# Reading a minibinder's interface with a Vibrio GGDEF protein

The target, from a Vibrio GGDEF domain-containing protein: RRHLIERLATLSSLQKNVTVMVFDIDDFKSINDKYGHLIGDQAIVAVADTAKSLTDERITLARIGGEEFALVTASLSEKEAETLAKAICSCVYDRPVLLNGQAIHVSVRLGCAYYREFKGIINLHEADQLMYCGKMNGKNCAMFKVIDKSKVEPLLRQVP

The starting minibinder: NPRDPGNVEYILALVRRAARRRLRELRRQGASGAELRQVRRQRDRLIRDIERDNAEYLRYLASQ

Folding the sequences together gives this model.
């Protein structure tokens, strides 16, 4: 799960057409606060099952945190990656968690980074930042970005 | 690497397979006809949305 994502990142210097998605459950704390942790756990399972149903052997899905997920693959075109990202968001919303017959809708915010030809380390950072930007712009959304080149910057741009 | 003509078809196949699995699960659980119809409507809406977006994309490419 986590090892597969790290191994993909480790092999990234040879990557072409790599898709990396990171997504997180909208308002997860509120779901737990309002309905309890058992319902929150069911929301995680529903999101995981839905996303997994939209994958096959060429697409790796992993849970990377409490309510965070990552998807990595080298088998998609840019259009396929964008289309899949939107399909994940749509299918998650369309599969509510049931509590005594009450439908509790769950949505995700998703960041998708597509690496066309990239000479550098491919990790979760760009997709995570896109997901964060989607969080600020609303719920139940996918943000998509194509990354077509890599530049190994010297340490001139020092990190604080 | 020419994936443009087939790229949407792969995703549509995943969507259809996901719907088939969901319908089988619901049938095993004794779901109502209304619940099954809702899943089929959601599948069809998503397929239409994907096909529409792809048609717009193809028209854009043809205009280049």
């Amino acid at each position: 799960r986590r090892h597969l994502i790290e191994r993909l990142a480790t092999l990234s210097s040879l990557q072409k057409n790599v898709t990396v998605m990171v997504f997180d459950i909208d308002d997860f704390k509120s779901i737990n606060d309002k309905y309890g942790h058992l319902i929150g756990d069911q929301a995680i399972v529903a999101v995981a099952d839905t996303a997994k149903s939209l994958t096959d052997e060429r697409i790796t899905l992993a849970r990377i945190g409490g309510e965070e997920f990552a998807l990595v693959t080298a088998s998609l075109s840019e259009k396929e990656a964008e289309t899949l990202a939107k399909a994940i968001c749509s299918c998650v919303y369309d599969r509510p968690v049931l509590l005594n017959g009450q439908a509790i809708h769950v949505s995700v915010r998703l960041g998708c980074a597509y690496y066309r030809e990239f000479k550098g380390i491919i990790n979760l950072h760009e997709a995570d930042q896109l997901m964060y930007c989607g969080k600020m712009n609303g719920k139940n959304c996918a943000m998509f970005k194509v990354i077509d080149k890599s530049k190994v910057e010297p340490l001139l741009r020092q990190v604080p | 690497n020419p994936r443009d003509p087939g790229n949407v078809e792969y995703i549509l196949a995943l969507v259809r397979r996901a719907a088939r699995r969901r319908l089988r699960e619901l049938r095993r659980q004794g779901a109502s006809g209304a619940e099954l119809r809702q899943v089929r409507r959601q599948r069809d809406r998503l397929i239409r949305d994907i096909e529409r977006d792809n048609a717009e994309y193809l028209r854009y490419l043809a205009s280049q």

The binder's first helix sets Tyr10, Ile11 and Leu14 against a patch that includes target Leu54, Ile59, Leu76 and Leu84. Its second helix touches target Lys79, Thr83, Ala87 and Asp94. Every structure and outcome here comes from computation, not from an experiment.

## N1G

In which direction does N1G shift affinity?

Prediction: Upward; affinity likely rises. Neither asparagine nor glycine holds a steady target contact at this end of the binder, so the contacts leave the gain unexplained. This variant becomes the working design.

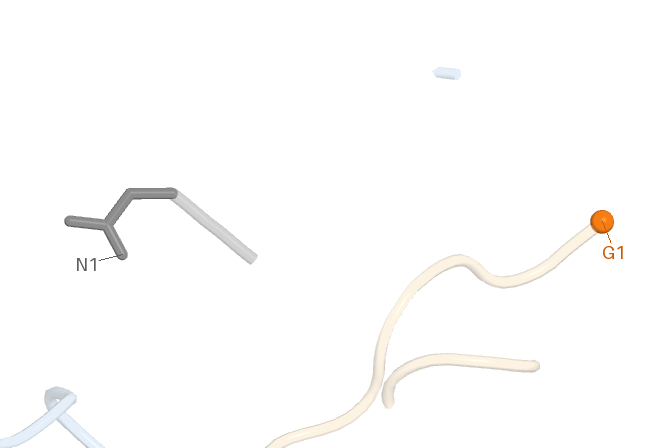
N1G, with the old binder overlaid on the new pose and no target residue near enough to draw; close-ups show old side chains gray, new ones orange and target residues blue. Each close-up shows one of several predicted models, with close polar atoms joined by dashes; only those that persist from model to model count as bonds in the text.

## N7S, Y10K and Y57L

Do N7S, Y10K and Y57L together improve or worsen binding?

Prediction: They likely worsen it greatly, and no reliable pose emerges. Binder Asn7 only grazes target Glu80, but Tyr10 hydrogen-bonds to target Asp56 and lies against Ile59 and Leu76, while binder Tyr57 rests on target Lys79. Losing two rings may be costly, though the mutations cannot be separated.

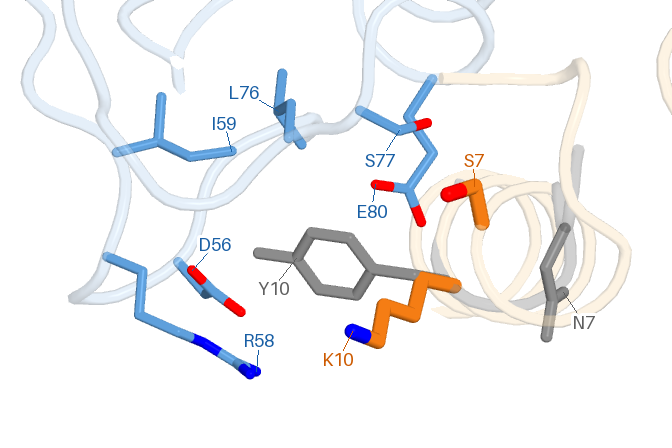
Y10K and N7S overlaid on the earlier pose, near target Asp56, Ile59, Leu76 and Glu80.

## A18R, R22K and L46Y

Does the A18R, R22K, L46Y variant gain or lose affinity?

Prediction: It loses much of its modelled affinity and cannot be placed with confidence. In the working design, binder Ala18 touches target Ser53 and Leu54, Arg22 meets target Arg95, and Leu46 meets target Ala87. Two side chains grow, so crowding is plausible.

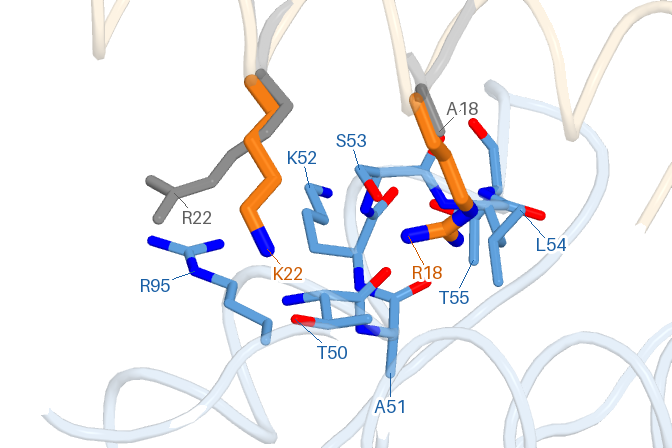
A18R and R22K overlaid on the earlier pose, near target Ser53, Leu54 and Arg95.

## A18F

Which way does A18F move affinity?

Prediction: Downward; affinity likely drops steeply, with no dependable pose. A large ring replaces the binder methyl group beside target Ser53 and Leu54, and this arrangement may not accommodate it.

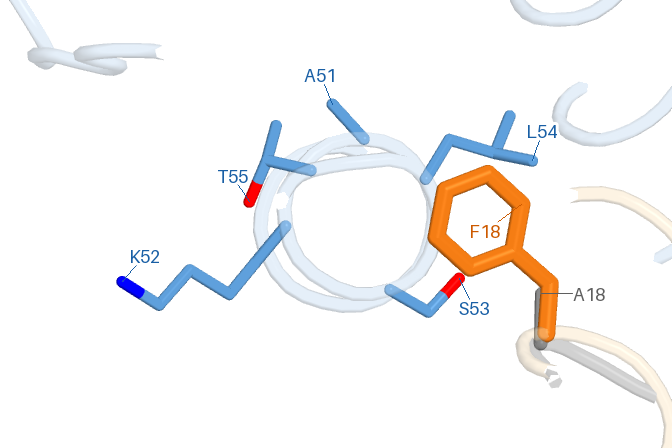
A18F overlaid on the earlier pose, near target Ser53 and Leu54.

## R17Y

Can you tell whether R17Y helps or harms binding?

Prediction: It likely harms it badly, leaving the pose uncertain. Binder Arg17 hydrogen-bonds to the backbone of target Thr55. Arginine's long, flexible donor suits backbone carbonyls, and a rigid tyrosine probably cannot copy that geometry.

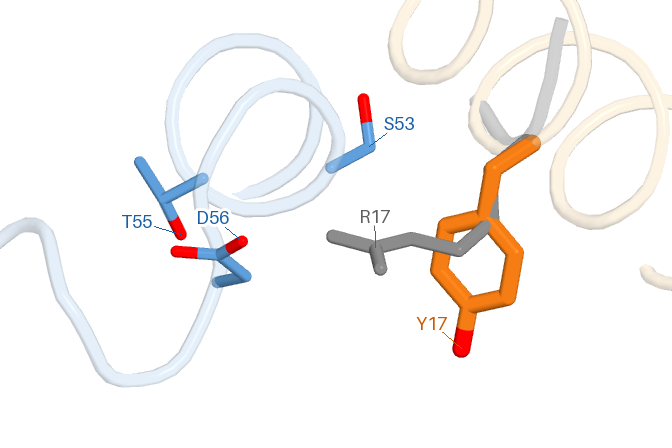
R17Y overlaid on the earlier pose, near target Ser53, Thr55 and Asp56.

## A18F, A19Y and A34E

Is affinity gained or lost with A18F, A19Y and A34E?

Prediction: It is gained in the model. Binder Phe18 trades alanine's Leu54 contact for target Thr50, Cys91 and Arg95, keeping Ser53. Where binder Ala19 had no steady partner, Tyr19 leans on target Cys91 and hydrogen-bonds to Asp94. Binder position 34 stays out of contact.

Elsewhere, binder Gly1 gains a backbone hydrogen bond to target Glu80, and Pro2 settles against target Asn17 and Ser75, while binder Gln42 loses its hydrogen bond to the target Asp94 backbone. Since A18F alone fares poorly, its companions matter, and the contacts point toward Tyr19. All three mutations enter the working design.

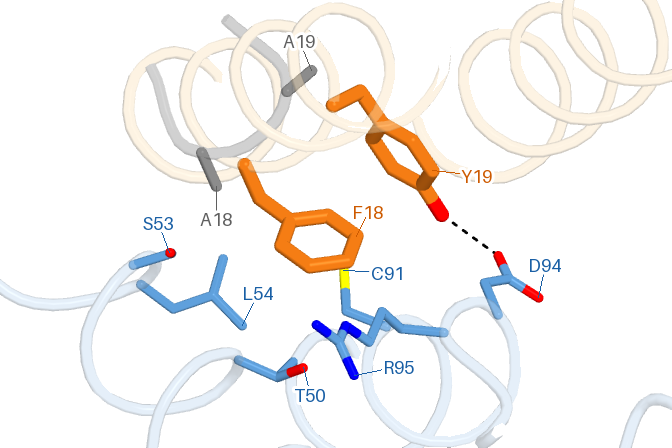
A18F and A19Y with target Thr50, Ser53, Cys91, Asp94 and Arg95.

## L14F, R17K and E25Q

In which direction do L14F, R17K and E25Q shift affinity?

Prediction: Sharply downward in the model, with no trustworthy pose. The mutations look conservative, yet each alters a contact: binder Leu14 with target Leu54, Arg17 with the target backbone at Ser53 and Thr55, and Glu25's salt bridge with target Arg95. No single cause can be picked out.

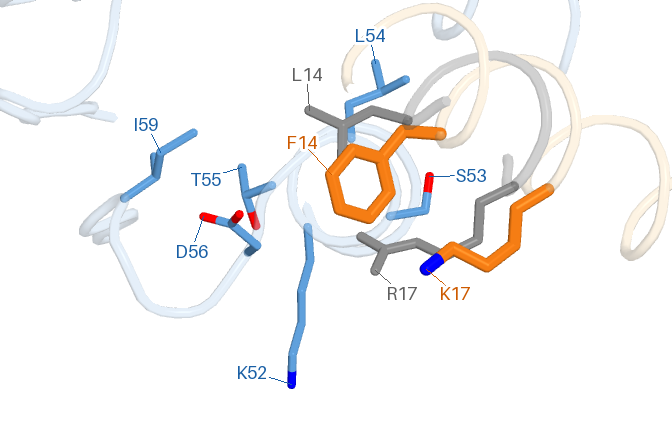
L14F and R17K with target Ser53, Leu54 and Thr55.

## Y19R

Does Y19R improve or worsen binding?

Prediction: It likely worsens it severely. Arginine might seem a natural partner for target Asp94, but it finds no steady contact, and binder Gly1 also lets go of target Glu80. Tyrosine probably works by both covering target Cys91 and presenting a hydroxyl to Asp94.

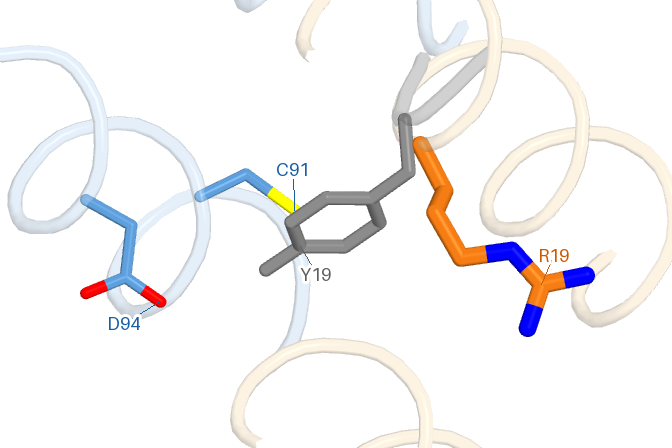
Y19R with target Cys91 and Asp94.

## N54D

Does the N54D variant gain or lose affinity?

Prediction: It loses predicted affinity. Binder residue 54 only brushes target Lys79 before and after, so the new charge earns no salt bridge. Binder Gly1 and Pro2 lose contacts, for reasons the local change does not reveal.

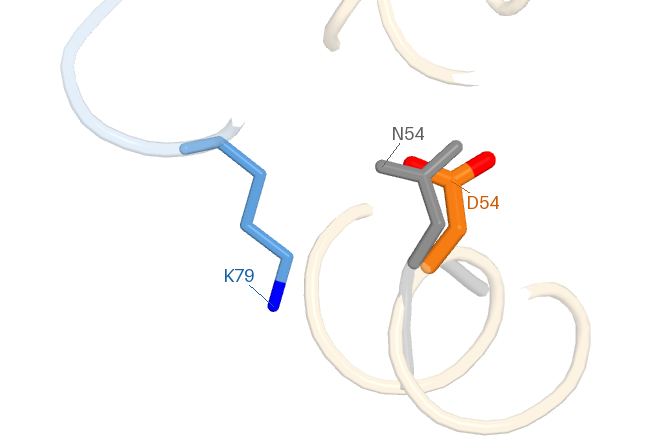
N54D with target Lys79.

## Y57K

Which way does Y57K move affinity?

Prediction: Downward; affinity likely falls. Binder Tyr57 lies against target Lys79, whereas lysine makes no steady contact, and Gly1 and Pro2 again lose contacts. A ring can cradle a lysine's hydrocarbon chain; a second positive charge probably discourages approach.

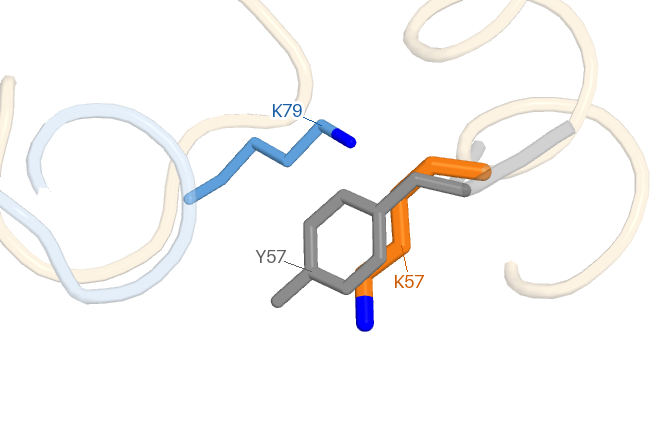
Y57K with target Lys79.

## Y10K

Is binding better or worse with Y10K alone?

Prediction: Likely far worse, and the binder takes a different pose. Lysine keeps neither Tyr10's hydrogen bond to target Asp56 nor its contacts with target Ile59 and Leu76. This suggests the ring is an anchor that a complementary charge cannot replace.

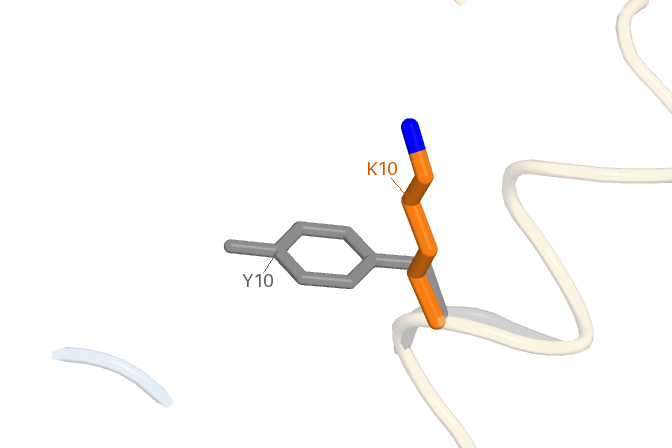
Y10K, with the old binder overlaid on the new pose and no target residue near enough to draw.

## F18W, R22Y and Y57K

Do F18W, R22Y and Y57K bring a gain or loss of affinity?

Prediction: A large computed loss. Binder Trp18 keeps phenylalanine's partners, adds target Leu54 and hydrogen-bonds to Thr50. Binder Tyr22 touches target Arg95 without arginine's like charge. However, binder Lys57 leaves target Lys79, Tyr10 slips off target Ile59, and Gly1 and Pro2 lose contacts. Y57K is unfavorable alone, so tryptophan cannot be singled out, but added local contacts clearly guarantee nothing.

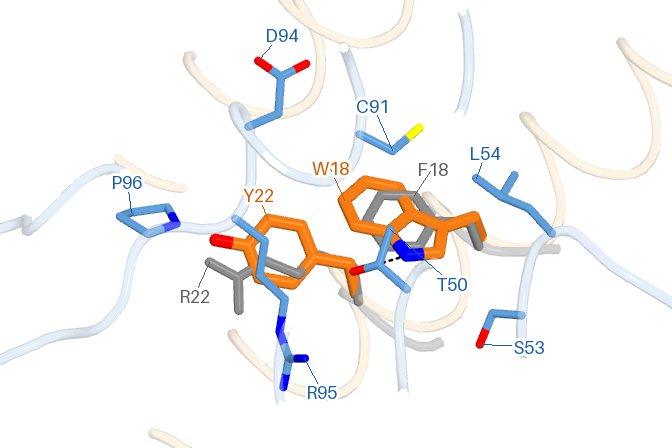
F18W and R22Y with target Thr50, Ser53, Leu54, Cys91 and Arg95.

## Y19A

In which direction does Y19A shift affinity?

Prediction: Downward; affinity likely plunges. The pose shifts, and binder Ala19 touches target Met136 instead of Cys91 and Asp94. Because the binder keeps Phe18 and Glu34, this isolates Tyr19 as necessary to the earlier predicted gain.

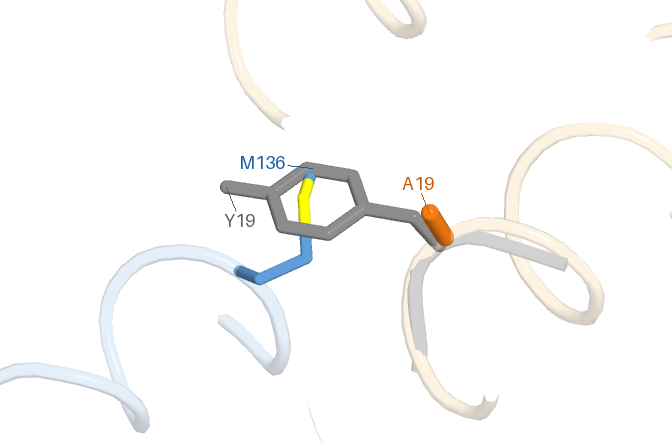
Y19A, with the old binder overlaid on the new pose, near target Met136.

## F18I

Does F18I strengthen or weaken binding?

Prediction: It likely weakens it greatly. Binder Ile18 keeps target Thr50, Ser53 and Cys91 and adds Leu54, but loses Arg95 as the pose shifts. Greasiness seems insufficient: a branched chain lacks the flat face a ring offers arginine.

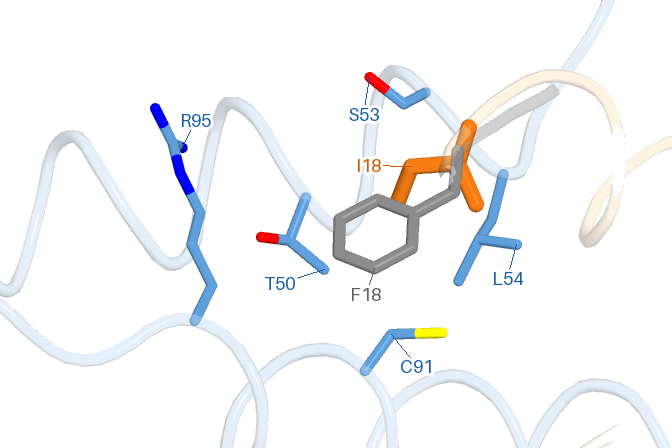
F18I with target Thr50, Ser53, Leu54, Cys91 and Arg95.

## F18H

Does the F18H variant gain or lose affinity?

Prediction: Neither; affinity is likely about unchanged. Binder His18 keeps all of phenylalanine's partners, adds target Leu54 and hydrogen-bonds to Ser53. Binder Arg22 gains a hydrogen bond to the target Asp94 backbone, while Glu25 loses its salt bridge to target Arg95. A compact, flat ring appears to be what counts. The working design keeps Phe18.

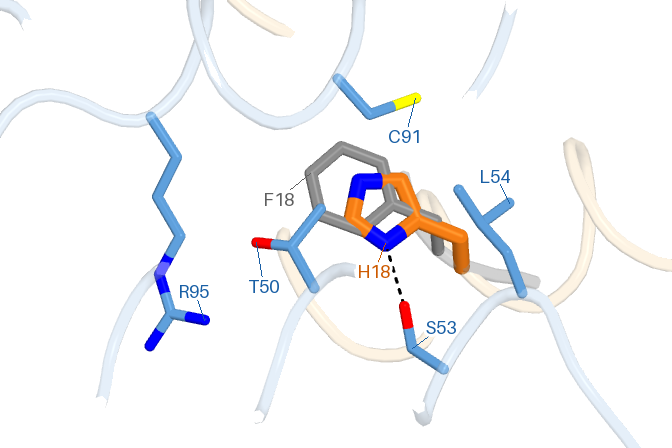
F18H with target Thr50, Ser53, Leu54, Cys91 and Arg95.

## F18L, Q42L and N54Q

Which way do F18L, Q42L and N54Q move affinity?

Prediction: Far downward in the model, with no convincing pose. Binder Gln42 normally touches target Asp94, and Asn54 grazes target Lys79. Losing the ring at binder position 18 echoes the isoleucine result, although the other mutations may contribute.

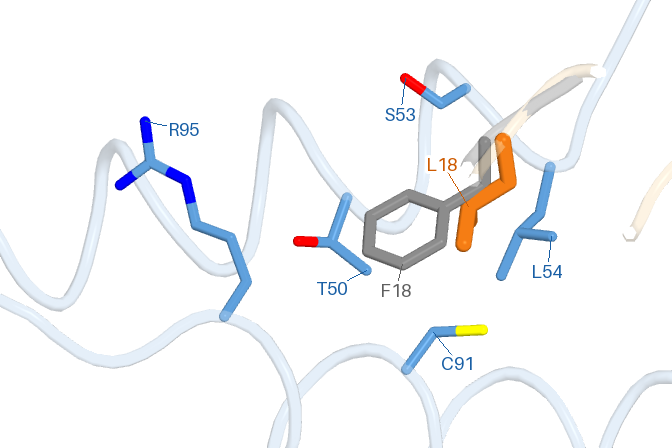
F18L overlaid on the earlier pose, near target Thr50, Ser53, Cys91 and Arg95.

## P2T, I11M and Q42Y

Do P2T, I11M and Q42Y improve or worsen binding?

Prediction: They likely worsen it substantially. Binder Met11 retains target Glu80, Thr83 and Leu84, and Tyr42 retains target Asp94. Binder Thr2, however, loses proline's contacts with target Asn17, Ser75 and Leu76, and Asp53 swaps its salt bridge from target Lys79 to Lys86. Proline's rigidity may steady the binder's tip, but no variant tests that alone.

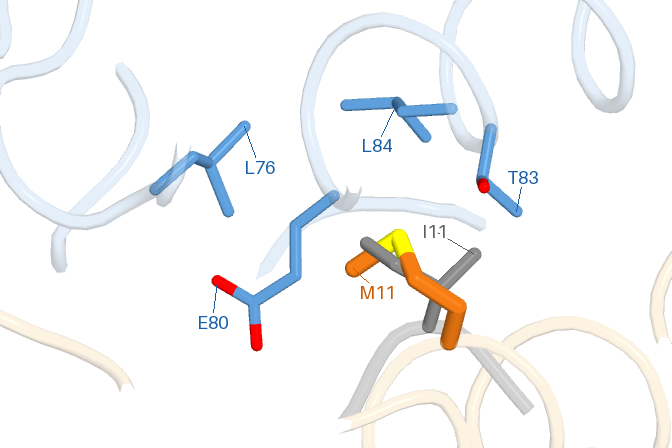
I11M with target Leu76, Glu80, Thr83 and Leu84.

## What this target wants

The best design carries N1G, A18F, A19Y and A34E. Its interface is modelled with confidence, and it is predicted to bind far better than the start.

Its sequence: GPRDPGNVEYILALVRRFYRRRLRELRRQGASGEELRQVRRQRDRLIRDIERDNAEYLRYLASQ

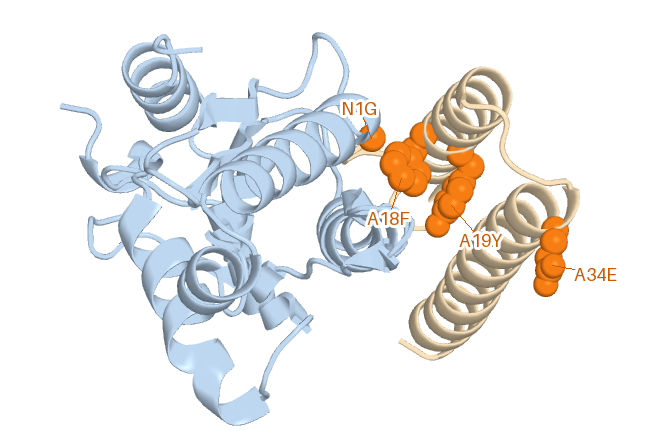
The final complex, with the target pale blue, the binder pale orange and side chains that differ from the start as orange spheres.

The predictions favor aromatic rings at four binder positions. Tyr10 covers target Ile59 and Leu76 while hydrogen-bonding to Asp56. Tyr19 covers target Cys91 while hydrogen-bonding to Asp94. With Tyr19 present, position 18 suits phenylalanine or histidine between target Thr50 and Arg95. Tyr57 rests on target Lys79.

They also favor glycine at binder position 1 and arginine at 17, reaching the target backbone. Binder Pro2, the hydrophobic Ile11 and Leu14, and the salt bridges from Glu25 and Asp53 support the modelled interface, though none is tested singly.

The predictions argue against replacing the binder's tyrosines with positive side chains, even beside a target aspartate. They also disfavor tyrosine at 17, aspartate at 54, branched aliphatic chains at 18, and Phe18 without Tyr19 beside it.